The starting design is a 121-residue nanobody (VHH) modelled against the MJ1316 RNA cyclic group end recognition domain-containing protein from unclassified Candidatus Bathyarchaeota. It lies across a face of the target made mostly of strands. All structures and changes in binding are computed, and none is confirmed by measurement.

Target: MQTIDEYFKKIQEIIANSRIVASTKIEYTKVLEHEGYMQGTLTLIDGSELRILEYTSISRGKPTVLRYRFQWQTAEELIARWNNAPHHPEVESFPHHKHVKGEDKPKPSRVTSLISVLKEIEAEILSKG

Starting design: QVQLVESGGGLVQAGGSLRLSCTASGYTSGFVRMAWYRQAPGKERELVAAILLDGGPYYADSVKGRFTISRDNTKNTVSLQMDSLKPEDTAVYYCNAIYIGDDSFPAENFWGQGTQVTVSS

This is the structural model for those sequences.
């Protein structure tokens, strides 16, 4: 993987093959040949919504997500939010952390990208079905 | 509400030097990329140099070795030291910054008003 356009194409393929994504509205922005960001909204099959922002750089064929925010919500309320802003040094996974509805403190998170957050949400949605 | 304020442009003879500076007002952190672009009359705007939050500097081939980009760790200020200037470097130079706030969507892309650099032969 050499370019941000190749990365965005991979993301689009993952979304198209996702078991839980019903529709999308995503803007892809190329900043450099190897760097860019995407932002927008995914509508999920349970009627919930995932709002996304991911800023990514490609180095030595490997994508590195530098900054992200993923917010999973219903029309009425937040379900969870994942972020890597460096404001919670107390969390084991720093800077990666998760905020869950009804909980005051951030939690550790293994999410680092849109790819990983979709896997986590898919597991959650399909376990209820 | 965020403003990028450029300074340091002017007229200089070929072989000379200039230092451009750009300060972002209104935010204290959250800029993931700060960059300089330039545009000569009748040409497309082109990237000159950039600094990522976690990455090293990037330079266009036409300026590599002559220009040095730096960022002040305590301020939202980016500078461009331009040495060995050539008439081909004559352009309006624009500061650019990409902001991703801690709790906000969407990402915000800011541009300065530009500062003229003129290199006479």
């Amino acid at each position: 993987m050499q370019t941000i356009d190749e990365y965005f194409k991979k993301i689009q393929e993952i979304i198209a093959n996702s078991r839980i994504v019903a529709s999308t509205k995503i803007e892809y922005t190329k900043v450099l040949e190897h760097e860019g960001y995407m932002q927008g909204t995914l509508t999920l099959i349970d009627g919930s919504e995932l709002r996304i922002l991911e800023y990514t750089s490609i180095s030595r064929g490997k994508p590195t997500v530098l900054r992200y925010r993923f917010q999973w919500q219903t029309a009425e309320e937040l379900i969870a939010r994942w972020n890597n802003a460096p404001h919670h040094p107390e969390v084991e996974s720093f800077p990666h952390h998760k905020h869950v509805k009804g909980e005051d403190k951030p939690k550790p998170s293994r999410v680092t990208s849109l790819i990983s957050v979709l896997k986590e949400i898919e597991a959650e949605i399909l376990s209820k079905g | 509400q965020v403003q990028l304020v450029e300074s340091g442009g002017g007229l200089v003879q070929a072989g000379g030097s200039l230092r451009l500076s750009c300060t972002a007002s209104g935010y204290t952190s959250g800029f993931v990329r700060m960059a300089w672009y330039r545009q000569a009359p009748g040409k497309e705007r082109e990237l000159v140099a950039a600094i990522l939050l976690d990455g090293g500097p990037y330079y266009a081939d036409s300026v590599k070795g002559r220009f040095t980009i730096s960022r002040d760790n305590t301020k939202n200020t980016v500078s461009l030291q331009m040495d060995s200037l050539k008439p081909e470097d004559t352009a309006v130079y624009y500061c650019n910054a990409i902001y991703i706030g801690d709790d906000s969507f969407p990402a915000e892309n800011f541009w300065g008003q530009g500062t003229q650099v003129t290199v006479s032969s």

Numbering runs sequentially along each chain, not by an antibody scheme. In CDR1, V32 rests against target Y55 and R67, while R33 touches target V31 and forms a salt bridge with target E35. In CDR2, L52 meets target E35 and L66, and Y58 joins framework L47 on target L32. CDR3 sets I98, I100, F105 and A107 across a patch that includes target Y37, L53, Y55 and R69, and its D102 hydrogen-bonds to target H87.

With I98F/F105L, the binder is predicted to grip the target worse than the starting design. F98 keeps the contact with target Y55 but trades V31 for Y37. L105 makes a backbone hydrogen bond to target R69 but gives up the phenylalanine's packing against target R51, I52, R69 and Q71. Losing that broad aromatic contact may be costly, although either mutation could be responsible.

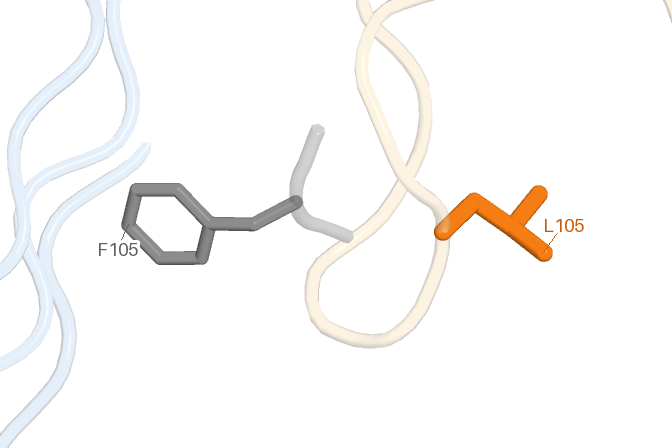
F105L with the old binder laid onto the new pose, the old side chain gray and the new one orange; target residues, otherwise blue, are too distant to be drawn. Here and below, any dashes link polar atoms that lie close in one sampled model; the discussion ignores those that don't recur across predictions.

Y58W/F105Y is predicted to be affinity-reducing. W58 leaves target L32 and only grazes H34, while Y105 exchanges the phenylalanine's contacts for a light touch on target L53. Keeping both side chains aromatic is apparently not enough, and the starting design remains the current lead.

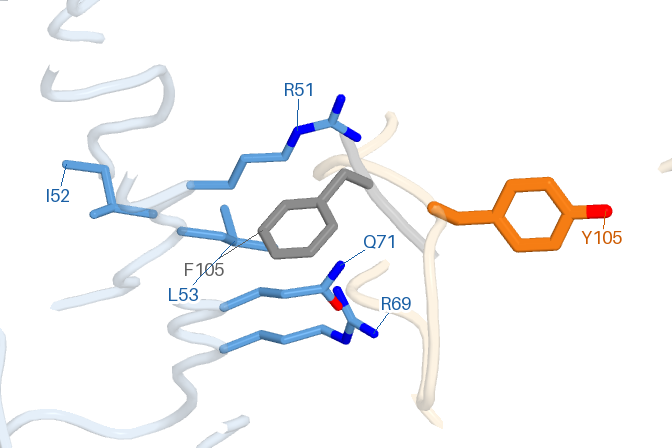
F105Y with target R51, I52, L53, R69 and Q71.

For R33H/A107P, modelled binding gets better. H33 replaces the salt bridge to target E35 with a hydrogen bond and lies against target L32 and E35. P107 has no backbone NH and loses the hydrogen bond to target Q39, but its ring reaches target L53 as well as Y37. Closer packing may offset the lost polar interactions, and the double mutant becomes the current lead.

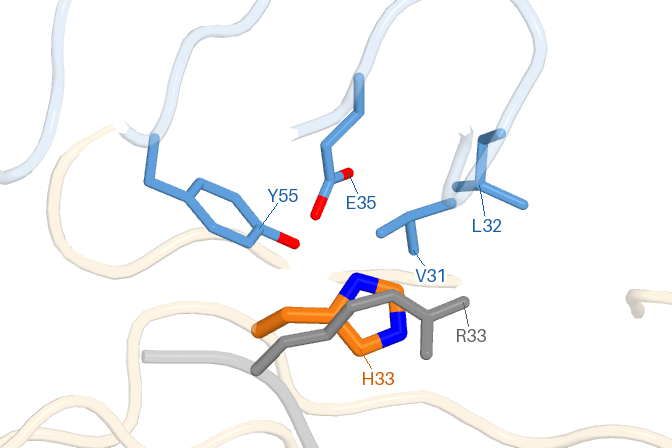
R33H with target V31, L32, E35 and Y55.

The computed affinity of the V32F/I98V mutant falls far below that of the current lead. V32 had rested on target Y55 and R67, and I98 on target V31 and Y55. The mutant cannot be placed reliably on the target, so no new contacts explain the loss.

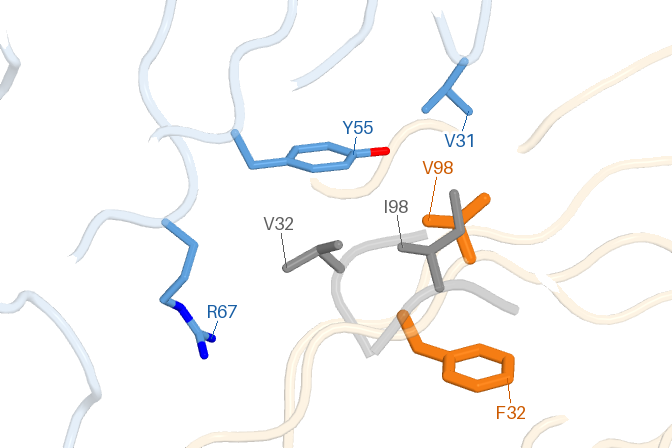
I98V and V32F with target V31, Y55 and R67.

With Y58V/P107G, the predicted grip is much weaker. Y58 only skims the target in the current lead, and V58 makes no stable contact. G107 loses the proline's hold on target Y37 and scarcely reaches target L53. Glycine may both remove useful surface and loosen CDR3, but its effect is not separated from that of Y58V.

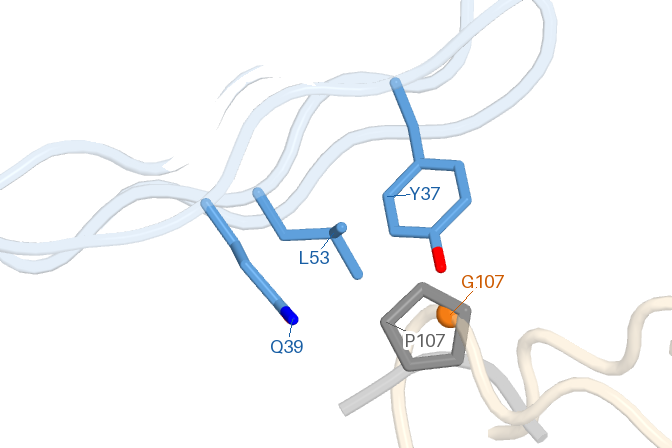
P107G with target Y37, Q39 and L53.

D54I/P107E is predicted to be strongly affinity-reducing. D54 had only brushed target L66, whereas P107 had sat against target Y37 and L53. A carboxylate would plausibly suit that largely nonpolar spot poorly, but the mutant has no dependable pose in which to check this.

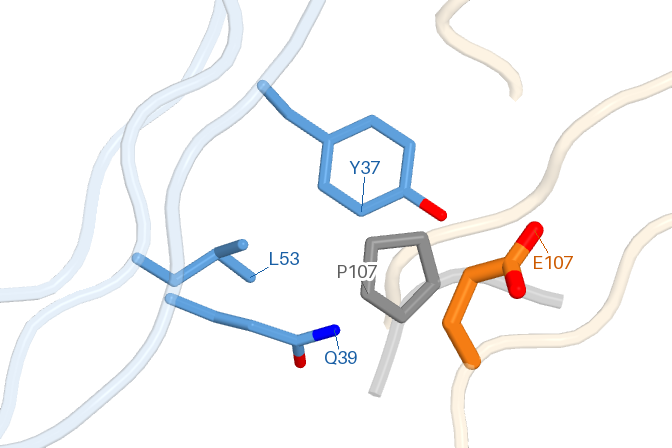
P107E, laid onto the earlier design's pose, with target Y37, Q39 and L53.

In the case of V32K/L52M, modelled binding gets much worse. M52 preserves the leucine's contacts with target E35 and L66. K32, however, gives up the valine's fit against target Y55 and R67 and brings a positive charge close to that arginine. Repulsion is a plausible cause, though the lysine is not tested alone.

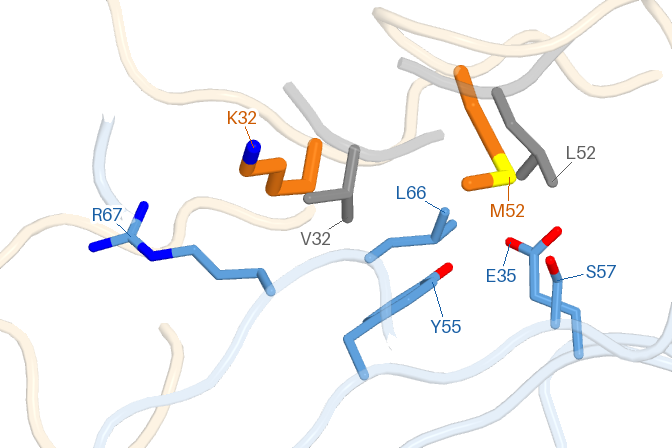
L52M and V32K with target E35, Y55, S57, L66 and R67.

The computed affinity of the G56V mutant improves over the current lead. This CDR2 glycine had no stable target contact, and the valine only grazes target S59. Nearby, binder D54 settles against target L66, and binder Y58 hydrogen-bonds to the backbone of target I58. The benefit may therefore be indirect, with a less flexible residue positioning the loop. G56V is carried forward.

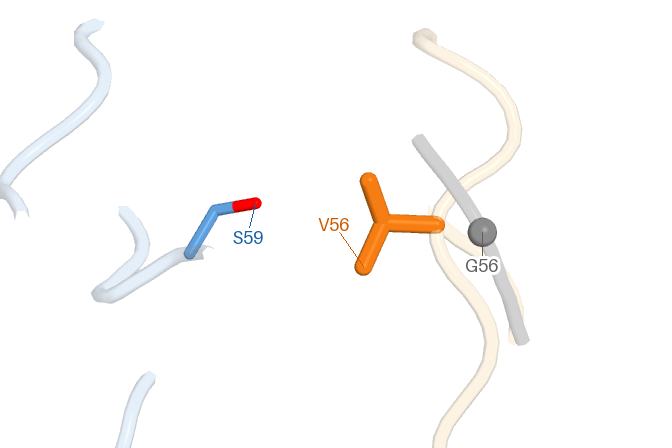
G56V with target S59.

With G30S, the binder is expected to grip about as well as the current lead. The CDR1 glycine had lightly touched target R67, and serine finds no lasting partner for its hydroxyl. Binder I98 gains a contact with target Y55 without evident benefit, and the mutation is not kept.

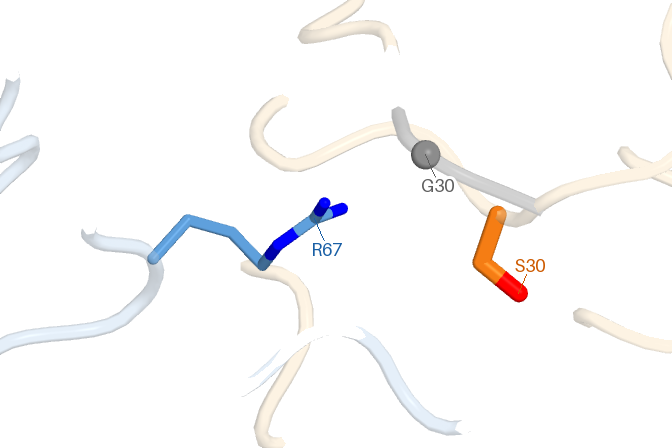
G30S with target R67.

G30A is predicted to be affinity-neutral. Alanine also loses the light touch on target R67, while binder V32 and I98 gain contacts with target L66 and Y55, respectively. Position 30 appears peripheral and tolerant of small side chains, and the current lead keeps its glycine.

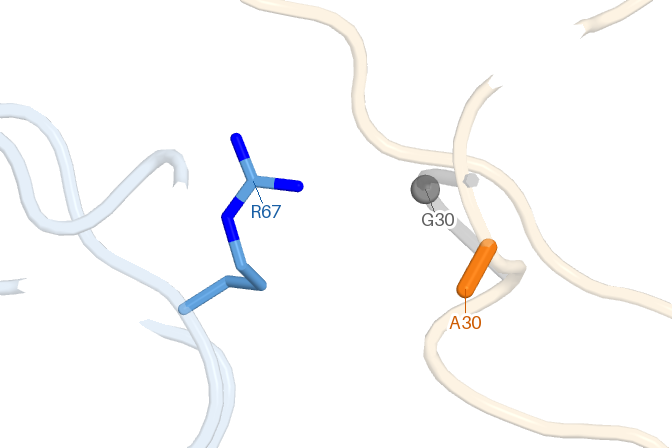
G30A with target R67.

For D54E/P107W, modelled binding gets far worse. W107 spreads over target Y37, Q39 and L53 and hydrogen-bonds to Q39, but E54 loses the aspartate's contact with target L66. Binder H33 and L53 also stop packing against target E35 and R67, respectively, and the bond from binder Y58 to target I58 disappears. Local gains around the large ring seem to be outweighed by losses elsewhere, which either mutation could cause.

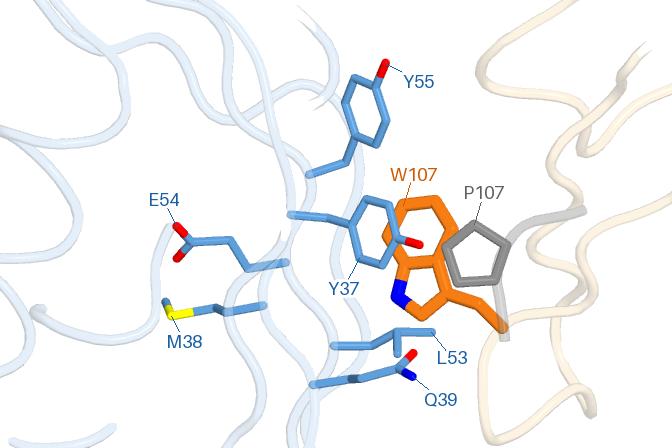
P107W with target Y37, M38, Q39, L53, E54 and Y55.

The computed affinity of the V32G mutant declines relative to the current lead. Without its side chain, position 32 leaves target Y55 and R67 and just reaches E35. The pose shifts, giving CDR2 new contacts with target S59 while contacts with target L32, L66 and R67 are lost. This suggests that the valine helps seat the whole binder.

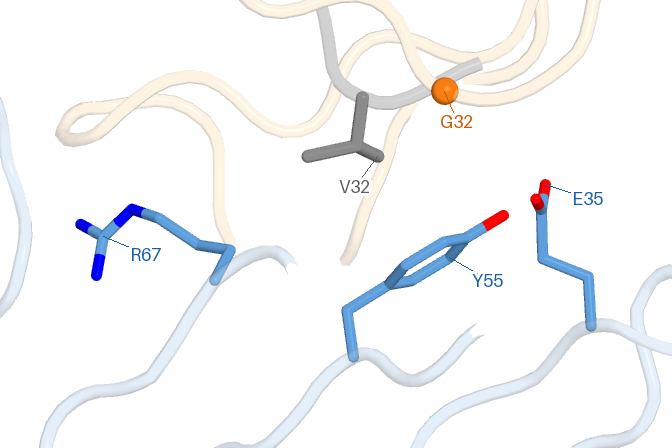
V32G with target E35, Y55 and R67.

With P107A, the predicted grip is about the same. Restoring alanine keeps the contact with target Y37, gives up target L53 and recovers the backbone hydrogen bond to target Q39. The trade appears even, which hints that R33H supplied the earlier gain of R33H/A107P. The current lead retains proline.

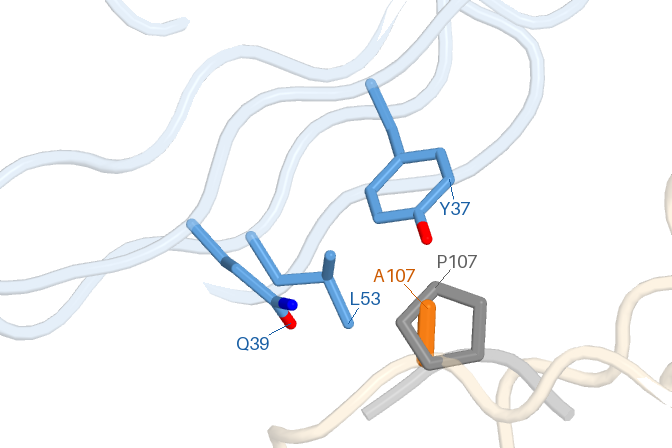
P107A with target Y37, Q39 and L53.

I100G is predicted to be affinity-reducing. The isoleucine had nestled among target L53, Y55 and R67, with a backbone hydrogen bond to R67. Glycine leaves only faint contact there, and binder D102 loses its hydrogen bond to target H87. The branched hydrophobic side chain probably both covers this patch and steadies the adjoining part of CDR3.

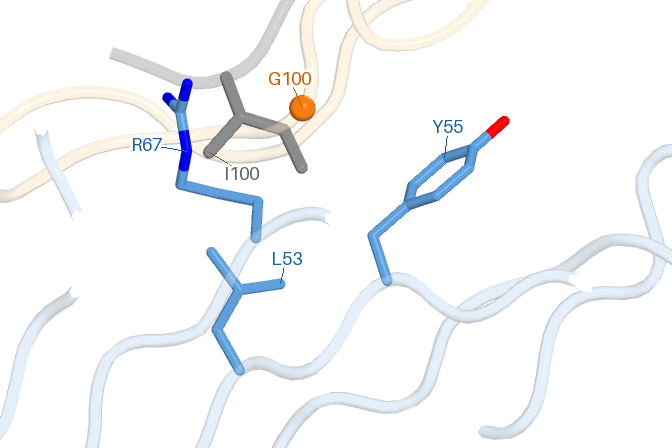
I100G with target L53, Y55 and R67.

In the case of L52N/P107A, modelled binding gets better. N52 keeps the leucine's contacts with target E35 and L66 and adds a hydrogen bond to E35, while binder H33 releases that glutamate and gains target V31. A107 again bonds to target Q39 through its backbone. Because P107A alone is neutral in the same background, the gain likely comes from L52N, whose amide suits a carboxylate better than leucine does. Both mutations are kept.

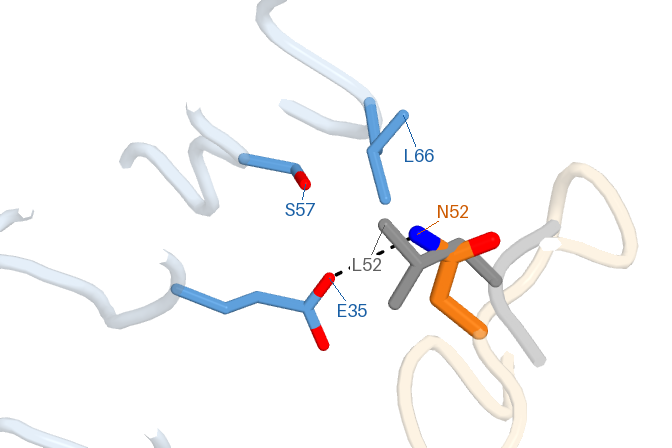
L52N with target E35, S57 and L66.

The best design overall is thus R33H/L52N/G56V, with position 107 back at its original alanine. Its predicted binding is far better than that of the starting design, and its interface is modelled with confidence.

Final design: QVQLVESGGGLVQAGGSLRLSCTASGYTSGFVHMAWYRQAPGKERELVAAINLDGVPYYADSVKGRFTISRDNTKNTVSLQMDSLKPEDTAVYYCNAIYIGDDSFPAENFWGQGTQVTVSS

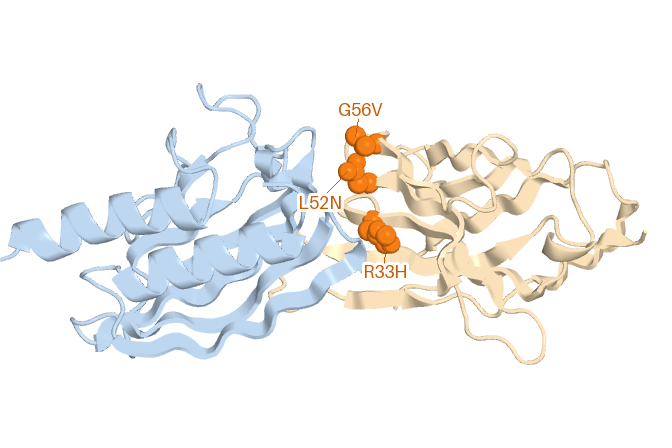
The whole final complex, with the target pale blue, the binder pale orange and the side chains that differ from the start as orange spheres.

Against this target, the predictions favor a binder that covers the strand face with well-fitted nonpolar side chains. These are a compact valine at 32 on target Y55 and R67, isoleucines at 98 and 100 across target V31, Y37, L53 and Y55, and a phenylalanine at 105 beside target R51 and R69. The evidence for 98 and 105 comes only from double mutants. Alanine or proline serves at 107, against target Y37. Around target V31, L32 and E35, the predictions prefer histidine at 33 and a hydrogen-bonding asparagine at 52, with valine at 56 apparently supporting CDR2. Position 30 gains nothing from serine or alanine. The predictions disfavor glycine at 32 or 100 and, with the uncertainty of paired mutations, bulk or positive charge at 32, glycine, glutamate or tryptophan at 107, and the tested replacements of binder D54 and Y58.